Designing a nanobody against a bacterial repeat domain

The target was a bacterial repeat domain-containing protein from Albitalea terrae, possibly a single domain of it.

Target sequence: MAASCGGGGSDAGSPPFGTAGSGGLSPTKPTTPTSGTQALTVTVIGSGSVISSPAGVNCTSVCTTSFSRGTLVQLTATPGTGVTFSGWTGDCTGQSCSVSMTTDHKVVATFQ

Starting nanobody sequence: EVQLVESGGGLVQAGGSLRLSCVASGIFDGFEWAAWYRQPPGNERDWVATIRGERLFYADSVKGRFTVSRDNAKNTLYLQMNSLEPEDTATYYCWDVDRYIWGQGTLVTVSS

Structure prediction before any mutation:
């Protein structure tokens, strides 16, 4: 599937394959996001980074990334120099974070 | 809907000071956990400072020069920036951690 590229808003994939000959009209906007994705927002507080598996998150600040619905996303927090990872809050807790993207998720990684 | 609006940015000479404001509009019951980030030209957004309850946290690069504070009677978060250097040039953003809301950013340019 087409991946987003550049900042120009080129995510407008347009697969308006209507097998609907009876529906005849294609005036609808074919760029509607599919219902098959969910958003993960990661907030990084302090000096550190968060990377996801599968790839999509590589974050040192605040990032929002979409994943296919149902994807199990594992997040890894890496502290910067001189700090430690204090833990997850939000939709994760403790020292490890794995979320199933059956809904939108919001997590916070704190480094102190 | 709540919106955050930053102001107070501008051009300042090295060694100078600026105070940034982040004002919440709409129905808002005060900042509890909020942060400042900055994005230098051509670089990624970086964490600067956080207030959570009565606790204050700062990136090493700004400790002793920047102070975060808030006035919840005015629904305003502040960043006092002293002893500014050209490396502080960036667009500064406030972030409400619990509500997951960015402001629009305010540009700070520090000339040598």
């Amino acid at each position: 599937m087409a991946a987003s590229c550049g900042g120009g808003g080129s995510d407008a994939g347009s697969p308006p394959f209507g097998t609907a000959g009876s529906g005849g009209l294609s005036p609808t906007k074919p760029t509607t996001p599919t219902s098959g994705t969910q958003a993960l927002t990661v907030t990084v507080i302090g000096s550190g980074s968060v990377i996801s598996s599968p790839a999509g998150v590589n974050c040192t600040s605040v990032c929002t990334t979409s994943f296919s619905r149902g994807t199990l996303v594992q997040l890894t927090a890496t502290p910067g120099t001189g700090v430690t990872f204090s833990g997850w809050t939000g939709d994760c807790t403790g020292q490890s974070c794995s979320v199933s993207m059956t809904t939108d998720h919001k997590v916070v990684a704190t480094f102190q | 809907e709540v919106q955050l609006v930053e102001s107070g940015g501008g051009l300042v000479q090295a060694g100078g000071s600026l105070r940034l404001s982040c004002v919440a509009s709409g129905i808002f019951d005060g900042f509890e956990w909020a942060a400042w980030y900055r994005q230098p030209p051509g670089n990624e957004r970086d964490w600067v400072a956080t207030i959570r309850g009565e606790r204050l946290f700062y990136a090493d690069s700004v400790k002793g020069r920047f102070t975060v504070s808030r006035d919840n009677a005015k629904n305003t978060l502040y960043l006092q920036m002293n002893s500014l250097e050209p490396e502080d040039t960036a667009t500064y953003y406030c972030w409400d951690v619990d509500r997951y809301i960015w402001g629009q950013g305010t540009l700070v340019t520090v000339s040598s």

Computation, rather than experiment, supplied every structure and binding outcome described here.

1. V97A shortened a side chain in the binder's CDR3 loop, where Val97 had rested against target Val108. Compared with the running best, here the starting design, the variant showed a large loss of predicted affinity. It could not be placed reliably on the target, so no new contacts could be read. Alanine probably left a gap in a hydrophobic contact, and the edit was dropped.

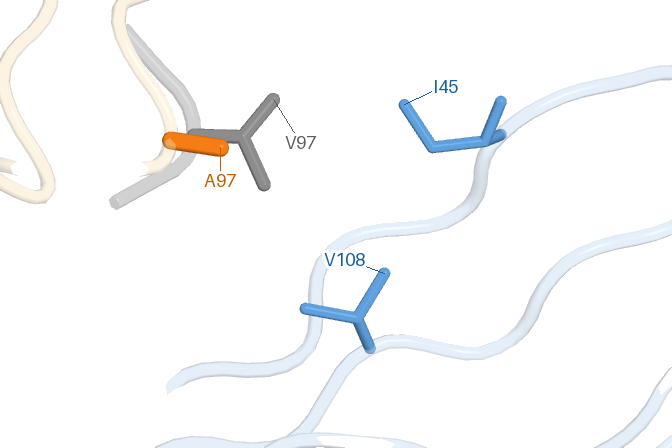
V97A laid onto the earlier pose, with the old side chain in gray, the new one in orange, and target Ile45 and Val108 in blue. In every panel, a dashed line is a polar contact in that particular model; the text counts only contacts that most of the models share.

2. A35K/V97A/Y100K paired the same shortening with two lysines. Binder Ala35, in CDR1, had grazed target Ile45, while in CDR3 Val97 had met target Val108 and Tyr100 had lain against target Thr41 and Lys106. The variant was flagged for a large predicted affinity loss. No dependable complex emerged. Binder Lys100 may have repelled target Lys106, but V97A alone had already been very costly, so the lysines could not be judged.

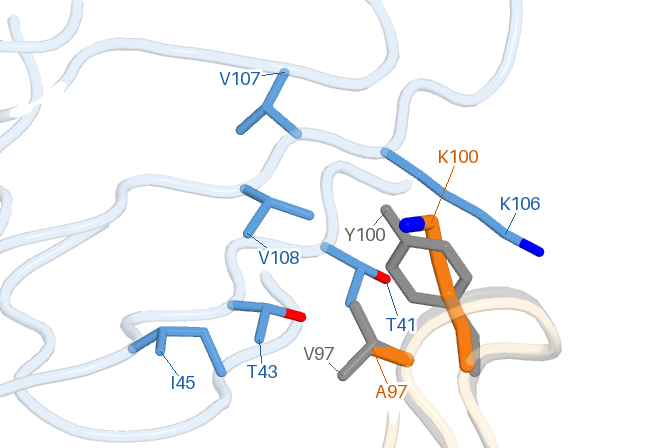
Y100K and V97A laid onto the earlier pose, near target Thr41, Lys106 and Val108.

3. Y100E put an acid in place of the binder ring that had touched target Thr41 and Lys106. Carrying it, the binder was severely impaired in predicted binding relative to the running best. Its placement was uncertain. Glutamate can pair with lysine, but that possibility apparently did not make up for the lost nonpolar surface.

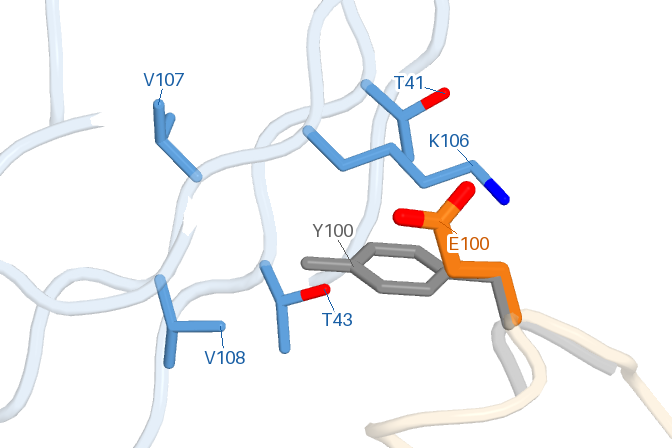
Y100E laid onto the earlier pose, beside target Thr41, Thr43 and Lys106.

4. Y100N exchanged the same tyrosine, beside target Thr41 and Lys106, for a small neutral amide. The complex was predicted to be far looser than with the running best, and its geometry remained unresolved. Since an uncharged replacement also fared badly, lost bulk and hydrophobicity seemed a better explanation than charge alone.

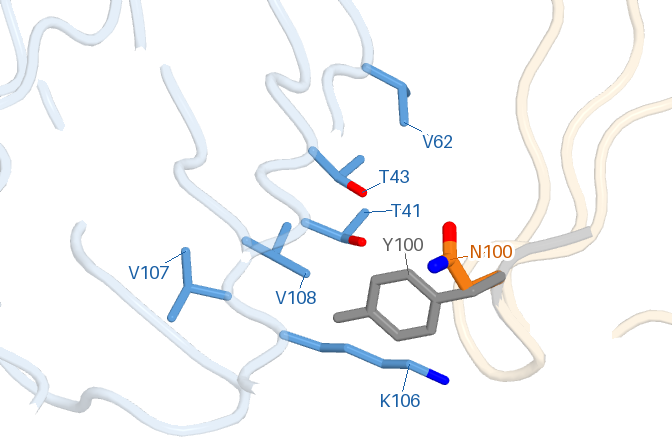
Y100N laid onto the earlier pose, with target Thr41, Lys106 and Val108.

5. A35M enlarged the binder's Ala35, which had only brushed target Ile45. When it came to this edit, modelled binding got much worse than for the running best. There was no trustworthy arrangement to inspect, though methionine may have needed more room than this position offered.

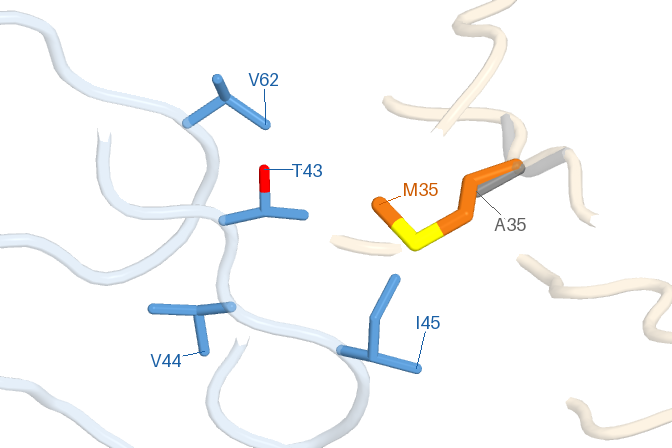
A35M laid onto the earlier pose, near target Thr43, Val44 and Ile45.

6. W33T removed the large CDR1 ring that had leaned on target Val108. In comparison with the running best, still the starting design, the variant showed a large loss of computed affinity. No clear binding mode was found. Threonine was plausibly too short to cover the surface that tryptophan had reached.

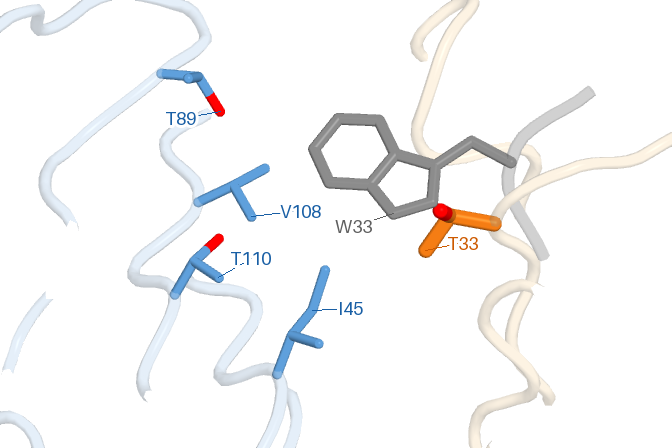
W33T with target Ile45, Thr89, Val108 and Thr110.

7. T50M lengthened a CDR2 side chain that had contacted target Ile45. The prediction flagged a large affinity gain, and the variant became the running best. Binder Met50 kept that contact and reached target Thr110 and Gln112, probably because its long, flexible chain could span neighboring strands. The whole binder also shifted: its Trp33 left target Val108 for Ile45 and Thr110, its Trp95 traded target Val62 for Ile45, and its Tyr37 lost target Ser61. Some of the benefit may have come from this reseating.

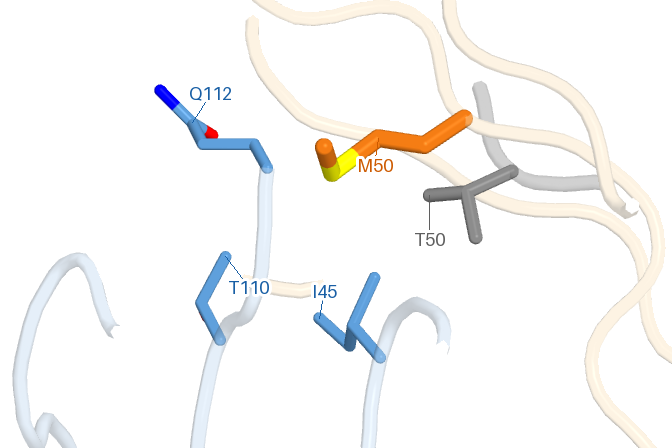
T50M with target Ile45, Thr110 and Gln112.

8. E32D/W95Y/Y100M was added on top of T50M. Binder Glu32, in CDR1, had made no lasting contact; in CDR3, Trp95 had covered target Thr43, Ile45 and Val108, and Tyr100 had touched target Lys106. Carrying these edits, the binder was improved in predicted binding, and all three were kept in the new running best. Its Asp32 remained free of the target, its Tyr95 met target Thr43, and its Met100 lay along target Gly90, Lys106 and Val108. Binder Arg52 gained a hydrogen bond to target Ser86, while binder Trp33 lost target Ile45. Methionine's reach or the new bond may have helped, but no single edit could be credited.

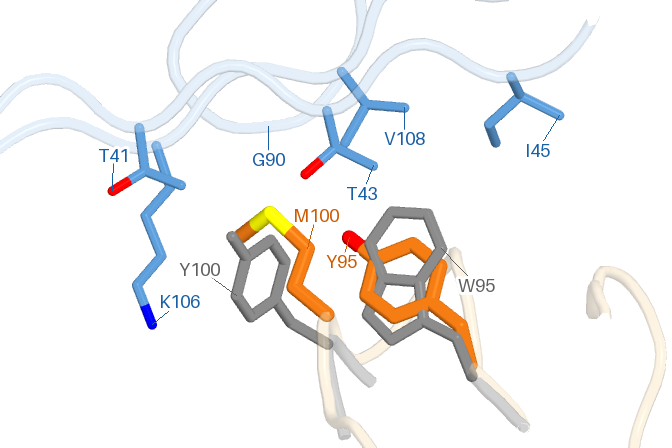
Y100M and W95Y with target Thr43, Gly90, Lys106 and Val108.

9. W33T was tried in this new setting, where binder Trp33 had sat against target Thr89 and Thr110. The complex was expected to be looser than with the running best. Binder Thr33 held no steady contact, and binder Arg52 lost its bond to target Ser86. The ring thus seemed both to supply packing and to support a nearby polar interaction.

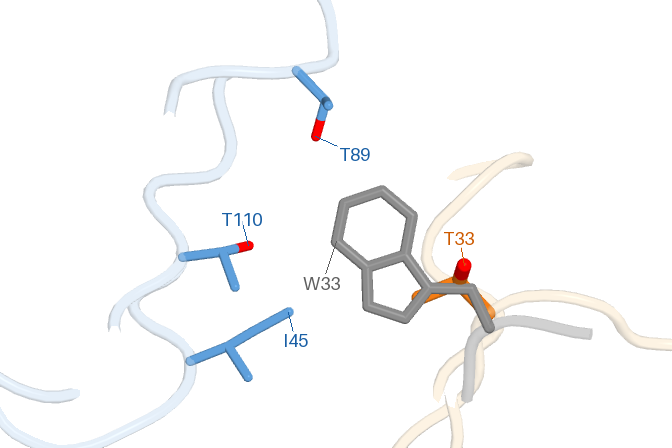
W33T with target Ile45, Thr89 and Thr110.

10. M100V put a short, branched residue where binder Met100 had touched target Gly90, Lys106 and Val108. With this edit, predicted binding got much worse, and the binder found no well-defined position. Hydrophobicity alone appeared insufficient: tyrosine and methionine both offered an extended nonpolar surface that valine, glutamate and asparagine lacked.

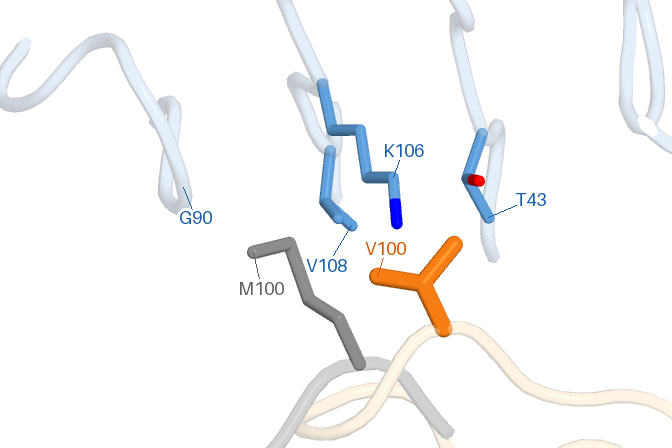
M100V with target Gly90, Lys106 and Val108.

11. R52L replaced the CDR2 arginine that had hydrogen-bonded to target Ser86 and Gln112. Against the running best, the variant showed a large drop in predicted affinity. Binder Leu52 merely skimmed target Gln112. A leucine side chain is shorter and cannot donate hydrogen bonds, which probably made it a poor partner for this polar patch.

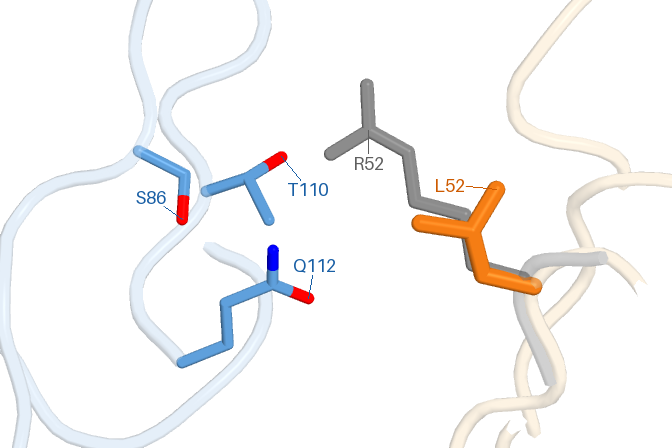
R52L with target Ser86, Thr110 and Gln112.

12. W33H/F57L/Y95L changed an aromatic residue in each binder CDR. Trp33 had contacted target Thr89 and Thr110, binder Phe57 had met target Gln112, and binder Tyr95 had met target Thr43. The combination was flagged for a large computed affinity loss. Binder Leu57 still reached target Gln112 and binder Val97 gained target Val108, but the new His33 and Leu95 made only glancing contacts. Binder Met50 lost target Thr110, and binder Arg52 lost its bonds to target Ser86 and Gln112. The smaller side chains may have loosened the whole face, though their separate effects were unknown.

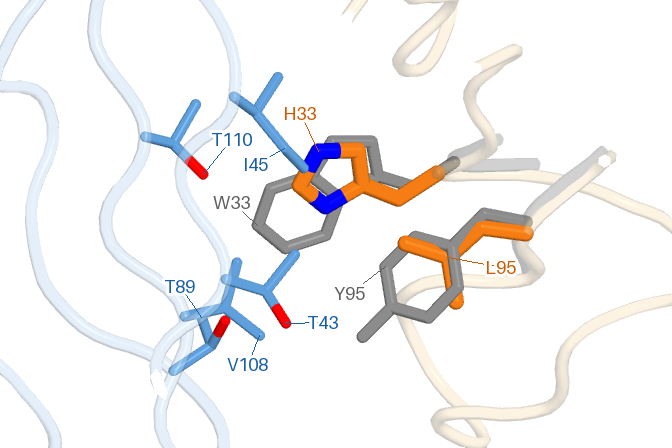
W33H and Y95L with target Thr43, Ile45, Thr89 and Thr110.

13. R52Y offered a ring and hydroxyl in place of the arginine bonded to target Ser86 and Gln112. Carrying it, the binder was greatly impaired in modelled binding relative to the running best. Its Tyr52 made no persistent contact, and its Met100 lost target Val108. Tyrosine can form hydrogen bonds, so this result, together with leucine's, suggested that arginine's reach, flexibility or charged tip mattered.

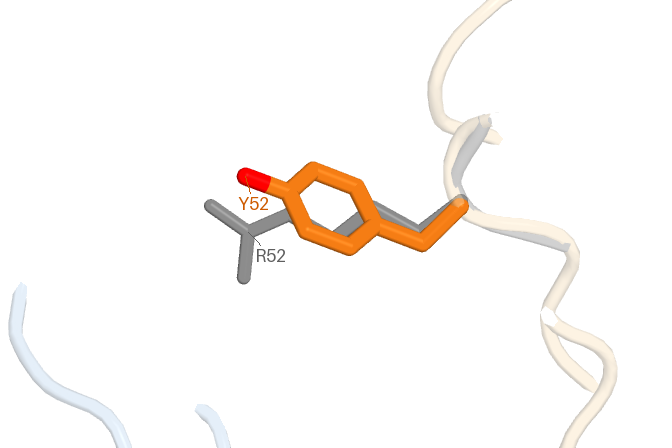
R52Y with the old binder laid onto the new pose and no target residue near enough to draw.

14. M50L introduced a branch where binder Met50 had bridged target Ile45 and Thr110. The complex was predicted to be looser than with the running best. Binder Leu50 retained only target Ile45, just as the original threonine had. Methionine's advantage therefore seemed to lie in its longer, unbranched shape, and it stayed.

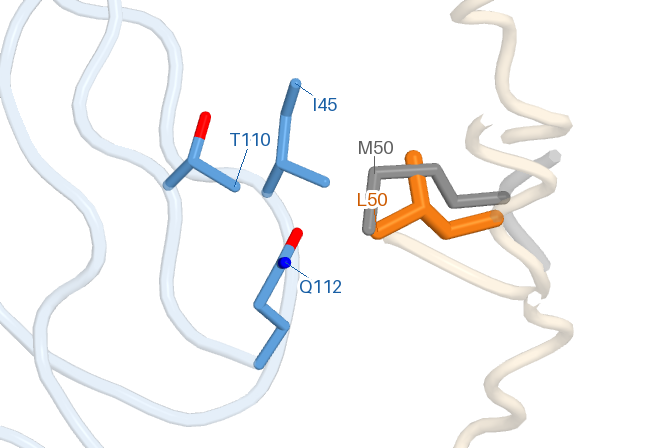
M50L with target Ile45, Thr110 and Gln112.

15. Y95F removed the hydroxyl from binder Tyr95, which had rested on target Thr43. As for this edit, computed binding stayed about where it was, and the running best kept its tyrosine. Binder Phe95 preserved the contact and added target Val108. The hydroxyl appeared dispensable, and the extra contact brought no evident benefit.

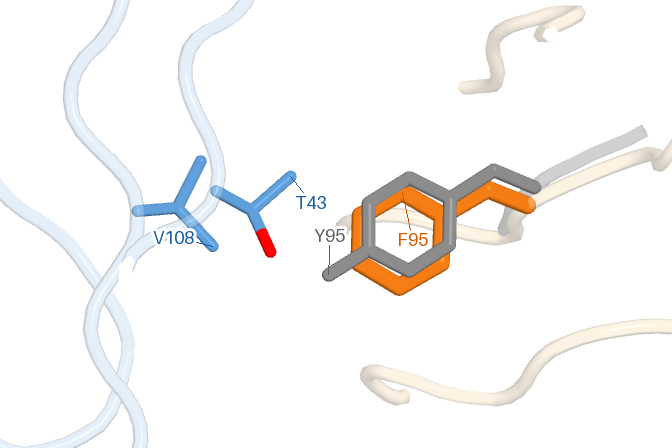
Y95F with target Thr43 and Val108.

16. W33F placed a smaller aromatic ring where binder Trp33 had touched target Thr89 and Thr110. In comparison with the running best, the variant showed a gain in predicted affinity, and the edit was carried forward. Binder Phe33 kept target Thr110 and exchanged Thr89 for Ile45. The compact ring probably fitted that hydrophobic neighbor better while retaining the reach that threonine had lacked.

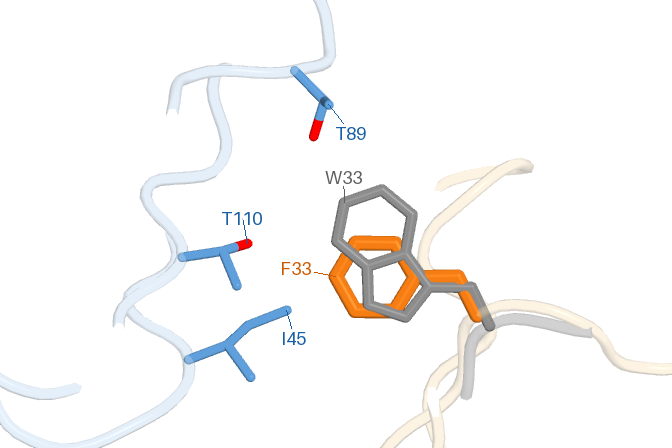
W33F with target Ile45, Thr89 and Thr110.

17. F33L/M50T/F57G altered binder Phe33 and Met50, which had shared target Ile45 and Thr110, and binder Phe57, which had lain against target Gln112. The prediction flagged a large affinity loss relative to the new running best. Binder Leu33 only grazed target Thr110, binder Thr50 held just target Ile45, and binder Gly57 had no stable partner. The bond from binder Arg52 to target Ser86 also disappeared. Reversing T50M likely contributed, but the damage could not be divided among the edits.

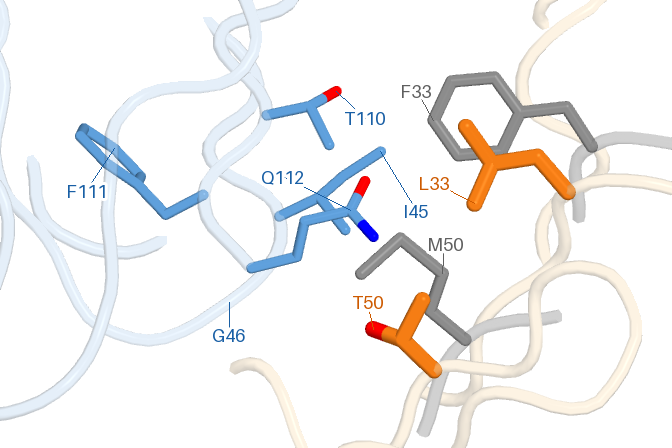
M50T and F33L with target Ile45, Thr110 and Gln112.

18. F33Y/F57W/Y95L enlarged two binder rings and removed another. Phe33 had contacted target Ile45 and Thr110, while binder Phe57 and Tyr95 had met target Gln112 and Thr43, respectively. With these edits, the binder was strongly impaired in predicted binding. Its Tyr33 kept the old contacts and added a hydrogen bond to target Thr110, and its Trp57 stayed on target Gln112. However, its Leu95 scarcely reached target Thr43, and its Arg52 no longer bonded to target Ser86 or Gln112. Both variants containing Y95L lost those bonds, which cast suspicion on that edit without isolating it.

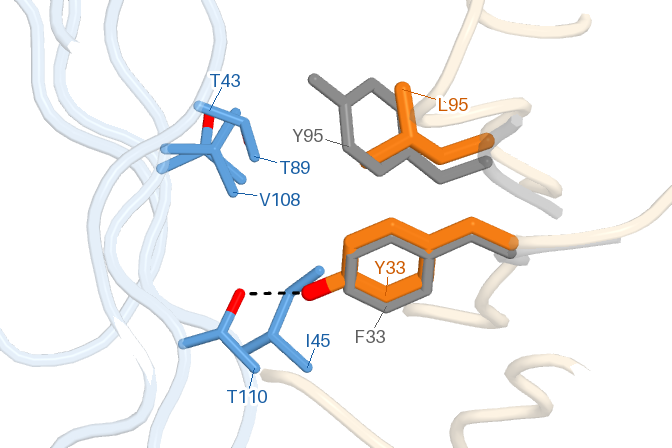
F33Y and Y95L with target Thr43, Ile45 and Thr110.

19. F33S/F57T/V97L put small polar residues in place of the binder rings on target Ile45, Thr110 and Gln112, and enlarged binder Val97, by then against target Ile45. The modelled complex was far looser than with the running best. Binder Ser33 lost steady contact, binder Thr57 only brushed target Gln112, and binder Arg52 lost its bond to target Ser86. Meanwhile, binder Leu97 touched target Ile45 and Val108, binder Met50 and Arg55 gained target Gln112, and binder Tyr95 gained target Ile45. These additions apparently could not replace the rings, although no edit was tested alone.

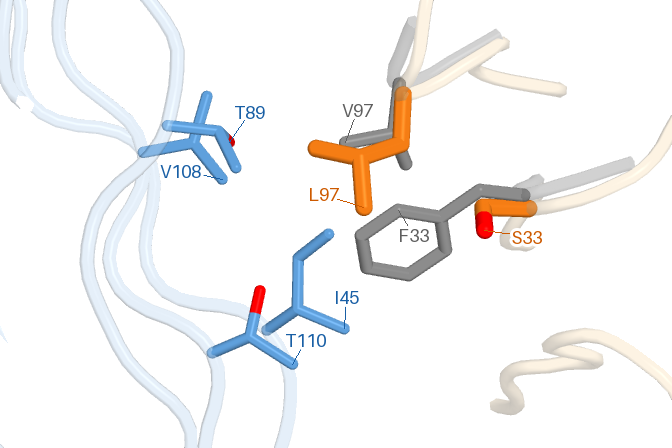
V97L and F33S with target Ile45, Val108 and Thr110.

The best design overall was variant 16, which carried E32D/W33F/T50M/W95Y/Y100M. It was predicted to bind far better than the starting nanobody, and its interface was modelled with confidence.

Final sequence: EVQLVESGGGLVQAGGSLRLSCVASGIFDGFDFAAWYRQPPGNERDWVAMIRGERLFYADSVKGRFTVSRDNAKNTLYLQMNSLEPEDTATYYCYDVDRMIWGQGTLVTVSS

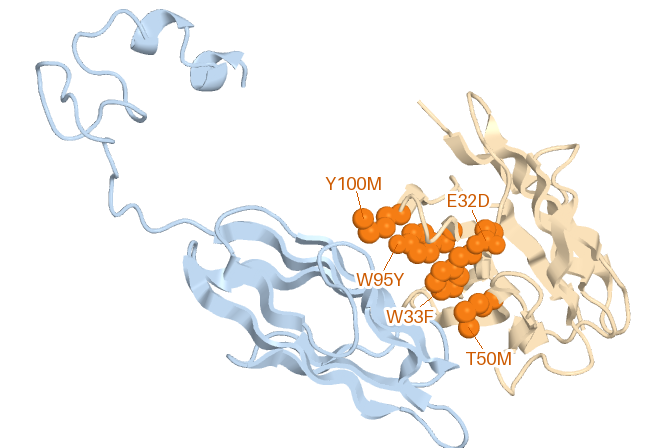
The whole final complex, with the target in pale blue, the binder in pale orange, and side chains that differ from the start as orange spheres.

The predictions favored a binder that covered the target's strands with well-fitted nonpolar side chains. Around target Ile45 and Thr110, this meant a long, unbranched methionine at binder position 50 and an aromatic ring at 33, preferably phenylalanine. Beside that patch, they favored arginine at binder position 52, hydrogen-bonded to target Ser86 and Gln112. In CDR3, they favored a ring at 95 against target Thr43, with tyrosine and phenylalanine about equal, valine over alanine at 97 beside target Ile45, and an extended, largely nonpolar residue such as methionine at 100, along target Gly90, Lys106 and Val108.

Binder Phe57 covered target Gln112, but it was changed only in combinations, so its requirements were less certain. The binder's framework contributed contacts that were never edited: Tyr37 and Arg45 made hydrogen bonds to target Val44 and Ser61, respectively, binder Trp47 lay over target Ile45 and Gly46, and binder Tyr37 and Trp102 met target Val62.

On the binder, the predictions disfavored small residues at 33 and 97, shorter branched ones at 50, methionine at 35, short or strongly polar residues at 100, and either tested replacement of Arg52. They also cautioned against accepting new contacts at the cost of the existing aromatic packing and that arginine's hydrogen bonds.